A binder for this site on archaeal prefoldin subunit beta faces a largely helical surface where hydrophobic side chains lie among charged and polar ones. It has to cover the former without stranding the latter. The binder here is a 116-residue nanobody, numbered sequentially along its chain. The structures are computed, and so is every verdict on whether a substitution helps, harms or leaves binding alone; nothing is measured.

Target sequence: MVELNLTPHLQEKLEQAQKLQGELEVIVAQRYQLEVSLKEVEKSLEELEKVGDDAPIYKHVGSILVRAKSKDEVKKELEEKKEMLELRIKAVQRQQELLQKKYEEIQREFAAAYGGGAVSG

Starting nanobody: EVKLVESGGGLVQPGGSLRLSCAASGSGTSIEPMGWYRQTPGKQRDLVADILSENNLLYGDSVKGRFTISRDNTKNTVYLQMNSLKPEDTAVYYCYGEDEYDKGYWGQGTQVTVSS

Predicted complex (target, then binder):
């Protein structure tokens, strides 16, 4: 928690750091969920490549299976899903980098105020 | 045929506001609108705002604090409130959504131009 002798400026920075840490936890969880989904799509594309062009392919729709029209249609849908996930992951990665930089700046301000060299020396 | 339809784009002065709407139109598979992306000529689409899940919103870094995404579940409509608009926000804004089979859909796009 907050140290009793913090200046008003450093108290504001502590509150900012706590908020940033919370935002970082959210963005890391978002990234993880998206990356898991991407791995699932990549695995599906890999397994689909092993299937013959005329083999029946079924897709999950909730609790039922629905026969797909063709291997090519399923492949196209999976490739589009992969591209969308990559767009989301790119955005999440940029946000994570920006939040991390802001958090590190605040850490350096505390180091300068209390230790003078704990991070940089 | 089911498609996403955007509305609310237009010409606005710097510092102004616009509100974009996106809803599914047509018959057949239900599409759930989820997010907004934008594109300028010659560049890839970039994320503006996306509802990843009910309590999991994602914003582009250049719009955070100025833009707000929201959803009206009763109308199956997603909105983008754009405040404090800048010339660099000029782009075609595309709605993205998914159907119940997790297939993705893009709208046709709506032009937003921020210019004095």
């Amino acid at each position: 928690m907050v140290e009793l002798n913090l200046t008003p400026h450093l108290q504001e920075k502590l509150e900012q750091a706590q908020k940033l840490q919370g935002e970082l936890e959210v963005i890391v969880a978002q990234r993880y969920q998206l990356e898991v989904s991407l791995k699932e799509v990549e695995k599906s594309l890999e397994e689909l490549e092993k299937v013959g062009d005329d083999a029946p392919i079924y897709k999950h729709v909730g609790s039922i299976l629905v026969r797909a029209k063709s291997k090519d249609e399923v492949k196209k849908e999976l490739e589009e899903k992969k591209e969308m996930l990559e767009l989301r992951i790119k955005a999440v990665q940029r946000q994570q980098e920006l939040l991390q930089k802001k958090y590190e700046e605040i850490q350096r301000e505390f180091a300068a105020a209390y230790g003078g060299g704990a991070v940089s020396g | 045929e089911v498609k996403l339809v955007e509305s609310g784009g237009g010409l606005v002065q710097p510092g102004g506001s616009l509100r974009l709407s996106c809803a599914a139109s047509g018959s057949g598979t239900s599409i759930e609108p989820m997010g907004w992306y934008r594109q300028t000529p010659g560049k890839q689409r970039d994320l503006v705002a996306d509802i990843l899940s009910e309590n999991n919103l994602l914003y582009g870094d250049s719009v955070k604090g100025r833009f707000t995404i929201s959803r009206d579940n009763t109308k199956n409509t997603v909105y983008l409130q754009m405040n404090s608009l800048k010339p660099e926000d000029t782009a075609v804004y595309y709605c993205y959504g998914e159907d119940e089979y997790d297939k993705g859909y893009w709208g046709q796009g709506t032009q937003v131009t921020v210019s004095s």

In the starting model, binder Asp50 and Glu98 form salt bridges with target Arg88, while binder Tyr37, Tyr96 and Trp106 surround target Met84. CDR2 meets target Gln30, Val92 and Gln95, and CDR3 reaches target Val61 and Lys81. Each design is built on and compared with the baseline, the best sequence up to that point.

## Design 1: positions 58 and 59

With Leu58 to Ser and Tyr59 to Gln in CDR2, predicted affinity decreases. Leu58 packs against target Val92, whereas the small, polar serine only grazes target Gln95. Position 59 keeps its backbone hydrogen bond to Gln95. The binder shifts, gaining framework contacts but losing packing on target Met84 and Arg88. The missing leucine is a plausible cause, though the substitutions are not separated. Neither is kept.

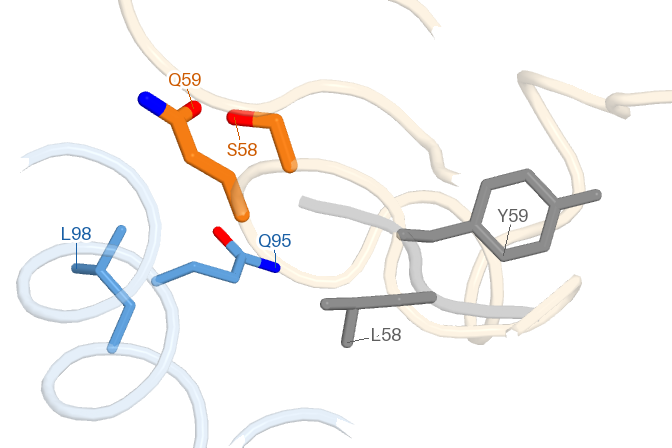
Leu58 to Ser and Tyr59 to Gln near target Gln95 and Leu98, with the old binder overlaid on the new pose (old side chains gray, new ones orange, target residues blue). Dashes in these pictures mark polar contacts in a single prediction; only those that persist from model to model count as bonds in the text.

## Design 2: positions 50 and 58

Asp50 to Gln together with Leu58 to Ile is predicted to be severely damaging. No reliable pose emerges, so there are no new contacts to read. Glutamine lacks the charge with which Asp50 pairs with target Arg88, which seems a greater loss than exchanging leucine for its isomer beside target Val92. The baseline stands.

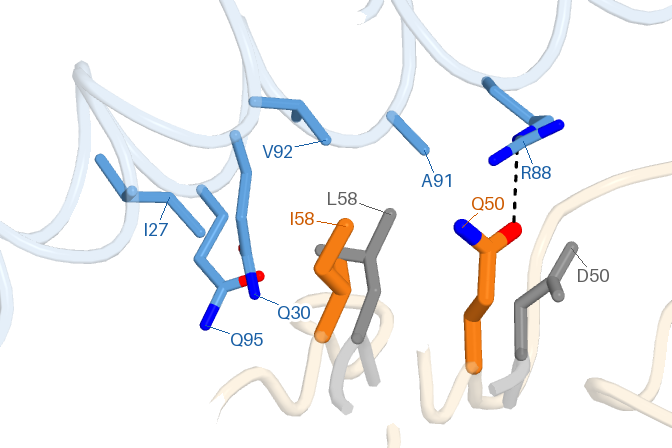
Asp50 to Gln and Leu58 to Ile, with target residues including Arg88, Ala91 and Val92.

## Design 3: position 102

Asp102 to Asn in CDR3 is predicted to be tolerated. The salt bridge to target Lys81 gives way to a glancing contact, suggesting that this ion pair contributes little. With no gain, the baseline keeps Asp102.

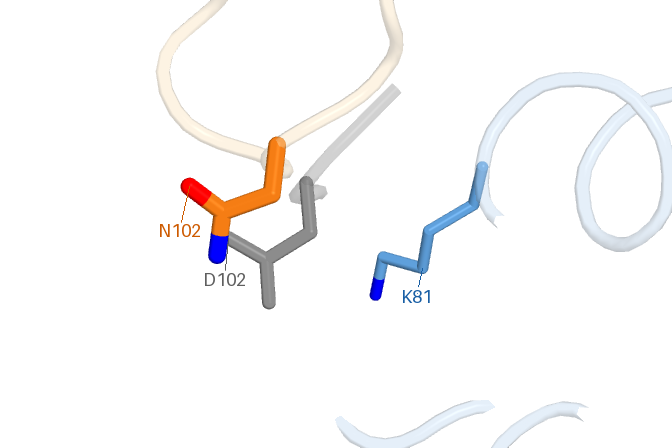
Asp102 to Asn beside target Lys81.

## Design 4: positions 58 and 59

Leu58 to Ile and Tyr59 to Ser leave predicted binding about the same. Isoleucine packs on target Ala91 and Val92, preserving the hydrophobic cover, while Ser59 has no stable contact and binder Asp102 loses its salt bridge. The pair is not adopted, but the tolerance of Ile58 points to Gln50 as the likely problem in design 2.

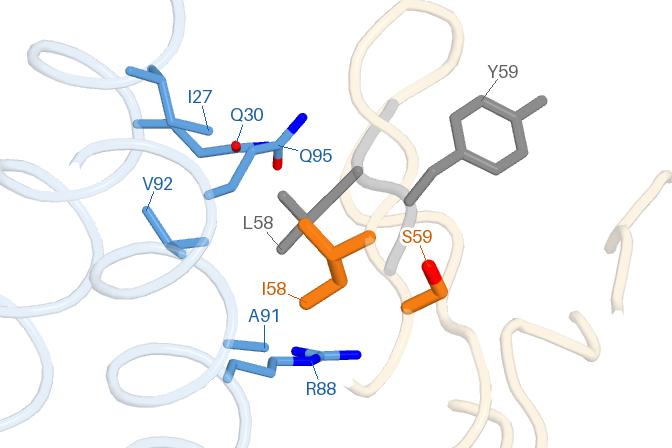
Leu58 to Ile and Tyr59 to Ser, with target residues including Ala91, Val92 and Gln95.

## Design 5: position 50

On changing Asp50 to Glu in CDR2, the modelled interface improves. Both acids form a salt bridge with target Arg88, but glutamate's extra methylene may let the carboxylate meet the guanidinium group at a better distance or angle. The gain comes even though binder Leu47 stops packing on that arginine. This design becomes the baseline.

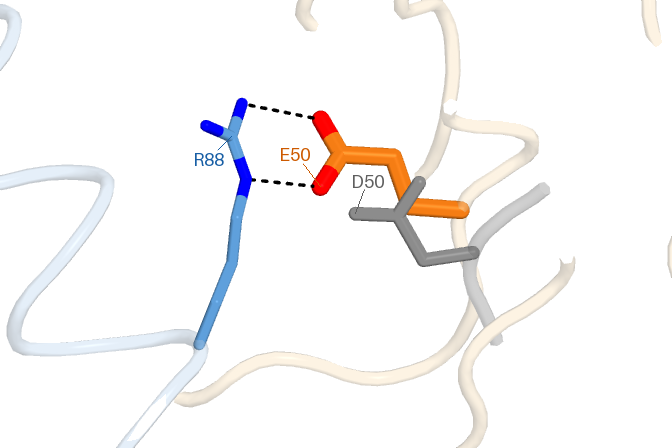
Asp50 to Glu beside target Arg88.

## Design 6: positions 50 and 56

Returning Glu50 to Asp while changing Asn56 to Phe makes little difference to predicted affinity. The salt bridge to target Arg88 persists in a shifted pose. Position 56 trades its hydrogen bond with target Gln30 for packing on target Ile27, Gln30 and Val92. Since aspartate alone is the poorer acid here, the ring may be making up the deficit. The baseline retains Glu50 and Asn56.

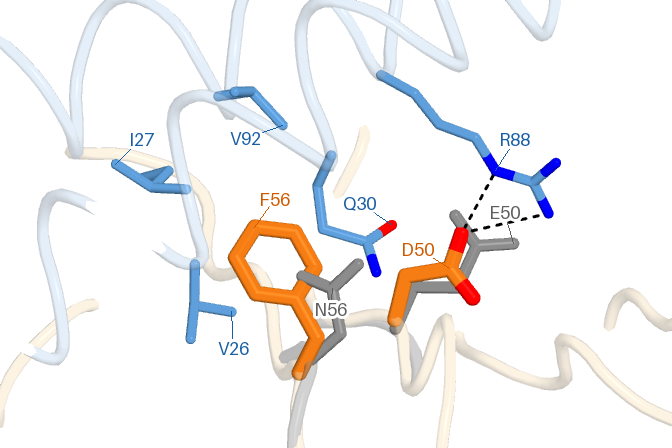
Glu50 to Asp and Asn56 to Phe near target Ile27, Gln30, Arg88 and Val92, with the old binder overlaid on the new pose.

## Design 7: positions 100 and 104

Predicted binding is weaker with Glu100 to Leu and Gly104 to Tyr in CDR3. Glu100 rests against target Val61, but leucine finds no steady partner. Tyrosine packs on target Glu80 and Lys81, where glycine only brushes Glu80, and binder Leu47 loses target Ala91. Either the lost packing or a loop strained by replacing glycine could be responsible. Both substitutions are dropped.

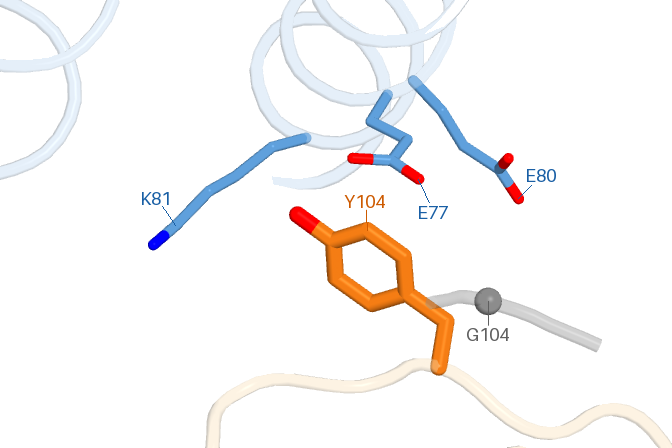
Gly104 to Tyr among target Glu77, Glu80 and Lys81.

## Design 8: position 101

Tyr101 to Leu has no appreciable effect on predicted affinity. Leucine packs on target Val61 as tyrosine does, so this contact on a target strand appears to need neither a ring nor a hydroxyl. Tyr101 stays in the baseline.

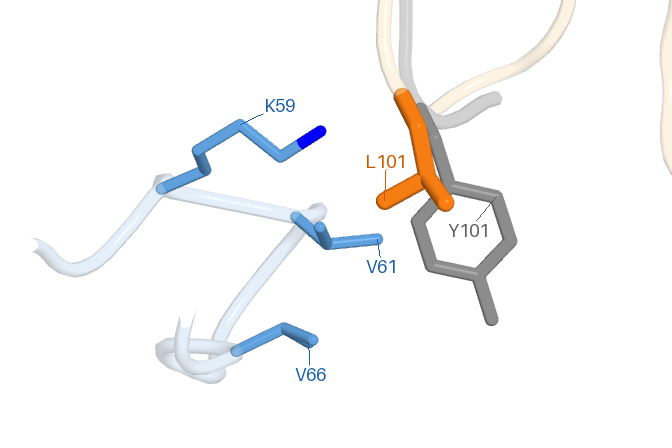
Tyr101 to Leu with target Lys59, Val61 and Val66.

## Design 9: positions 56 and 102

When Asn56 to Arg is combined with Asp102 to Met, the modelled interface deteriorates. The long arginine hydrogen-bonds to target Gln33 instead of Gln30, and methionine gives up the salt bridge to target Lys81. Losing that bridge costs little in design 3, so suspicion falls on Arg56, although methionine could carry its own penalty. The pair is discarded.

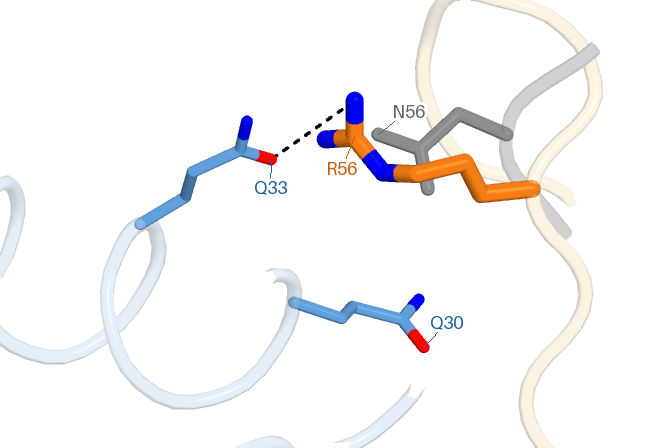
Asn56 to Arg near target Gln30 and Gln33.

## Design 10: position 104

Gly104 to Asp causes predicted affinity to decrease sharply. Where glycine scarcely meets target Glu80, aspartate presses a like charge against it. Repulsion is a likely contributor, and since neutral tyrosine also appears in a weaker design, the position may have little tolerance for a side chain at all. Gly104 remains.

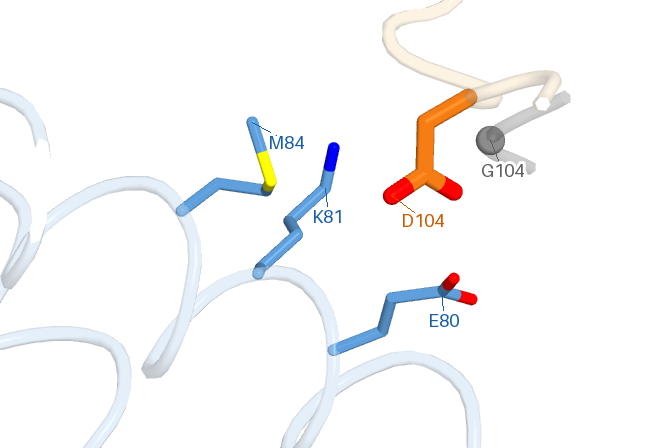
Gly104 to Asp with target Glu80, Lys81 and Met84.

## Design 11: positions 29, 56 and 101

The combination of Thr29 to Ser, Asn56 to Leu and Tyr101 to Phe is predicted to be advantageous. Position 29 in CDR1 has no steady contact before or after. Leu56 replaces the hydrogen bond to target Gln30 with packing on target Ile27 and Gln30, and Phe101 covers target Gly62 as well as Val61.

The pose shifts too: binder Arg45 pairs with target Glu83, and binder Leu52 moves from target Arg88 to Leu34. Better hydrophobic cover is a reasonable explanation, but no single substitution can be credited. All three enter the baseline.

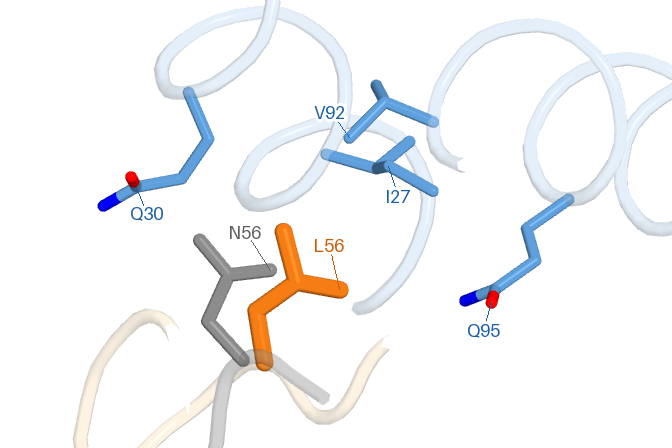
Asn56 to Leu with target Ile27, Gln30, Val92 and Gln95, the old binder overlaid on the new pose.

## Design 12: positions 57 and 59

Leu57 to Gln with Tyr59 to Ser is predicted to be tolerated. Both positions still hydrogen-bond to target Gln95 through the backbone, which may be why their side chains matter so little. The salt bridge between binder Arg45 and target Glu83 disappears without evident cost. The baseline is unchanged.

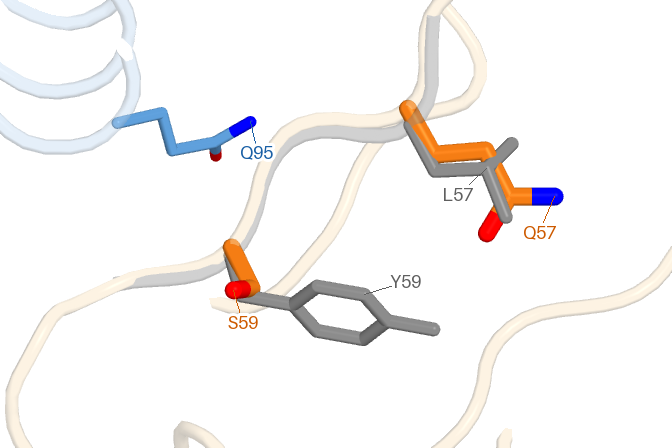
Leu57 to Gln and Tyr59 to Ser beside target Gln95.

## Design 13: positions 57, 59 and 101

After Leu57 to Met, Tyr59 to Asp and Phe101 to Leu, predicted binding holds level. The backbone bonds to target Gln95 survive, and Asp59 adds a salt bridge and a backbone bond to target Arg94. Leu101 only skims target Gly62, losing the packing that phenylalanine provides. Gain and loss may cancel, or both may be small. None of the three is carried forward.

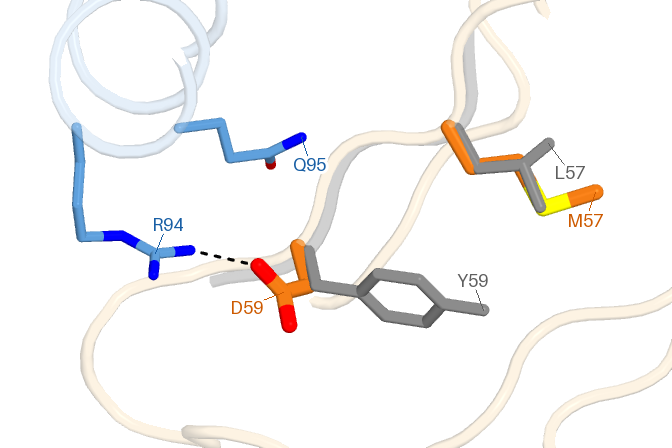
Leu57 to Met and Tyr59 to Asp with target Arg94 and Gln95.

## Design 14: positions 58 and 96

With Leu58 to Phe and Tyr96 to Asp, the modelled interface deteriorates markedly. Leu58 packs on target Arg88, Ala91 and Val92, whereas the bulkier ring lies on Val92 and Gln95. Asp96 forms a salt bridge with Arg88 but abandons target Met84, and binder Tyr37 also loses Met84 as the pose shifts. Uncovering the methionine may cost more than another ion pair repays, though Phe58 could share the blame. Neither is retained.

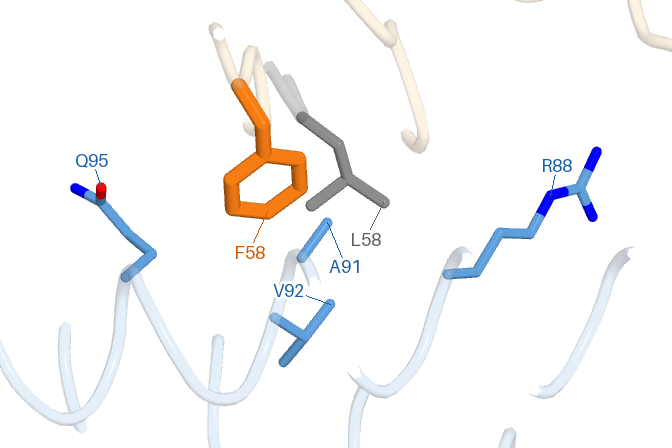
Leu58 to Phe with target Arg88, Ala91, Val92 and Gln95.

## Design 15: position 57

Changing Leu57 to Phe leaves predicted affinity essentially unaltered. The backbone hydrogen bond to target Gln95 persists and the ring adds no packing, again suggesting that this position works through its main chain. The baseline keeps Leu57.

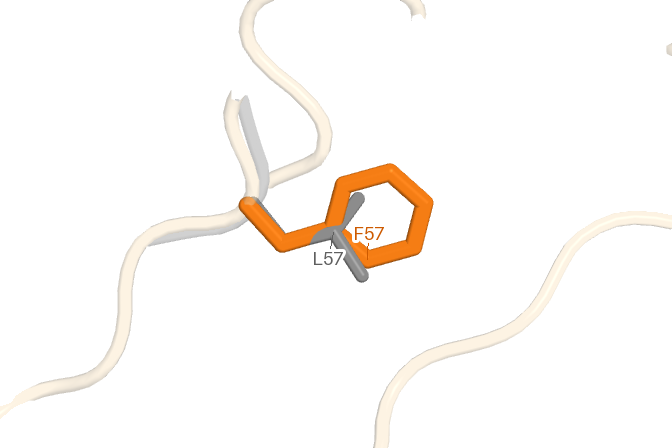
Leu57 to Phe, with no target residue close enough to be drawn.

## Design 16: position 33

For Pro33 to Trp in CDR1, predicted binding is much weaker. Proline lightly touches target Arg88, and tryptophan makes no lasting contact. The losses lie elsewhere: binder Arg45, Leu47 and Tyr59 let go of target Glu83, Arg88 and Gln95, respectively. The effect therefore looks indirect, perhaps because a large ring in place of rigid proline disturbs the neighboring loops. Pro33 stays.

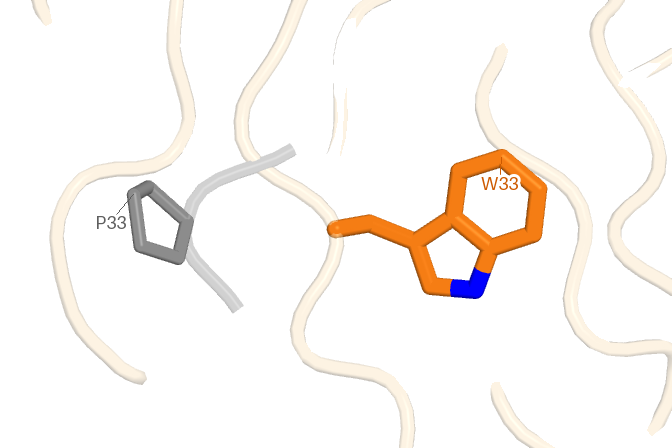
Pro33 to Trp, with the old binder overlaid on the new pose and no target residue near enough to be drawn.

## Design 17: position 56

Leu56 to Phe is predicted to be neutral. The ring keeps the packing on target Ile27 and Gln30 and extends it to target Val26 and Val92. The wider contact brings no advantage, so leucine may already supply what this patch rewards, and it remains in the baseline.

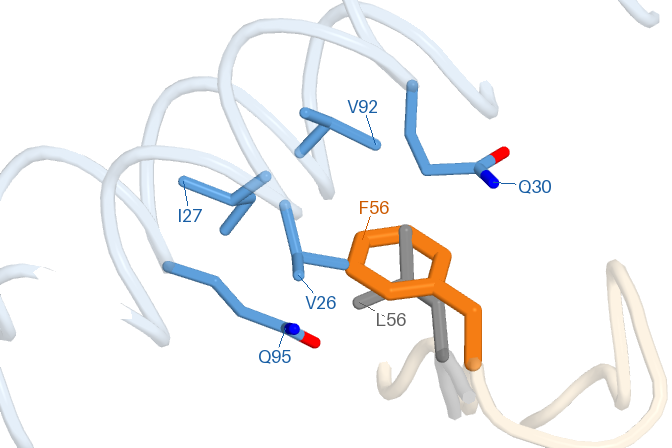
Leu56 to Phe with target Val26, Ile27, Gln30, Val92 and Gln95.

## Design 18: positions 53 and 103

With Ser53 to Thr in CDR2 and Lys103 to Arg in CDR3, predicted affinity increases. Threonine, like serine, only grazes target Gln30, and arginine brushes target Val61 where lysine has no steady contact. These marginal contacts do not explain the gain or show which substitution supplies it. Both join the baseline.

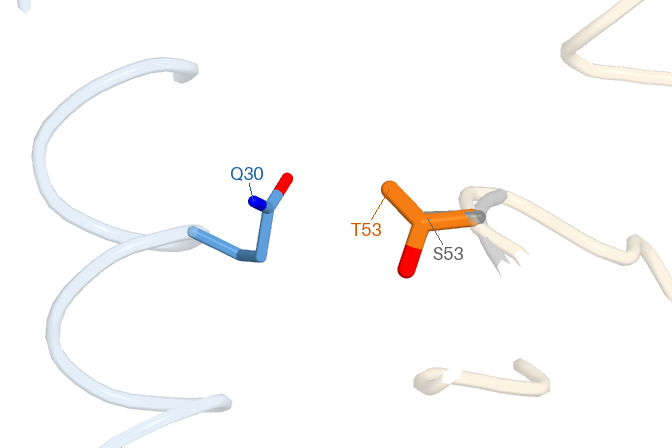
Ser53 to Thr beside target Gln30.

## Design 19: positions 53, 98 and 102

Thr53 to Phe, Glu98 to Thr and Asp102 to Lys are together predicted to be highly damaging. The model finds no dependable pose. In the baseline, Glu98 forms salt bridges with target Lys81 and Arg88, so removing its charge while adding a lysine near Lys81 plausibly turns attraction into repulsion. The bulk of Phe53 near target Gln30 may also contribute. All three are dropped.

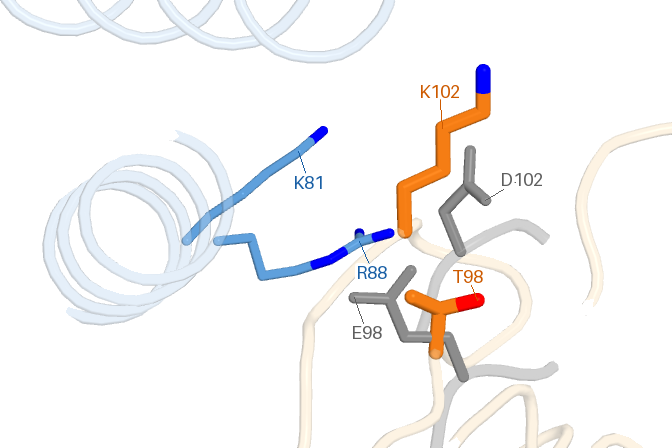
Glu98 to Thr and Asp102 to Lys with target Lys81 and Arg88.

## The resulting binder

The best overall is design 18, which carries Thr29 to Ser, Asp50 to Glu, Ser53 to Thr, Asn56 to Leu, Tyr101 to Phe and Lys103 to Arg. Its interface is modelled with confidence, and its predicted binding is far stronger than that of the starting nanobody.

Final sequence: EVKLVESGGGLVQPGGSLRLSCAASGSGSSIEPMGWYRQTPGKQRDLVAEILTENLLLYGDSVKGRFTISRDNTKNTVYLQMNSLKPEDTAVYYCYGEDEFDRGYWGQGTQVTVSS

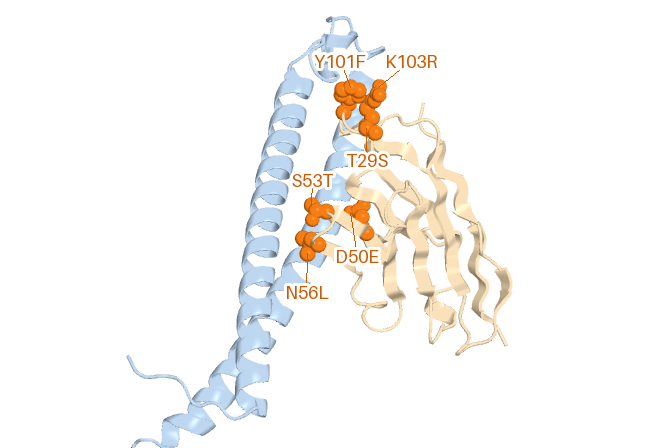
The final complex, with the target pale blue, the binder pale orange and the side chains that differ from the start as orange spheres.

## What the target wants

The predictions favor acids facing target Arg88: glutamate over aspartate at binder position 50, and Glu98, which also reaches target Lys81. Beside them, binder Tyr37, Tyr96 and Trp106 cover target Met84, while binder Tyr37 and Leu47 pack on target Leu87. Binder Arg45 pairs with target Glu80 and Glu83 in the final model.

Hydrophobic side chains are favored at the remaining packing sites: leucine or isoleucine at binder position 58 against target Val92, leucine or phenylalanine at 56 against target Ile27 and Gln30, and phenylalanine, tyrosine or leucine at 101 near target Val61. Binder positions 57 and 59 hold target Gln95 through the backbone and accept varied side chains.

The predictions argue most directly against replacing binder Gly104 with an acid beside target Glu80, or Pro33 with tryptophan. Combined substitutions also warn against removing the charge at 50 or 98, putting serine at 58 or arginine at 56, and trading Tyr96 for an acid. An extra contact or salt bridge does not by itself imply stronger predicted binding.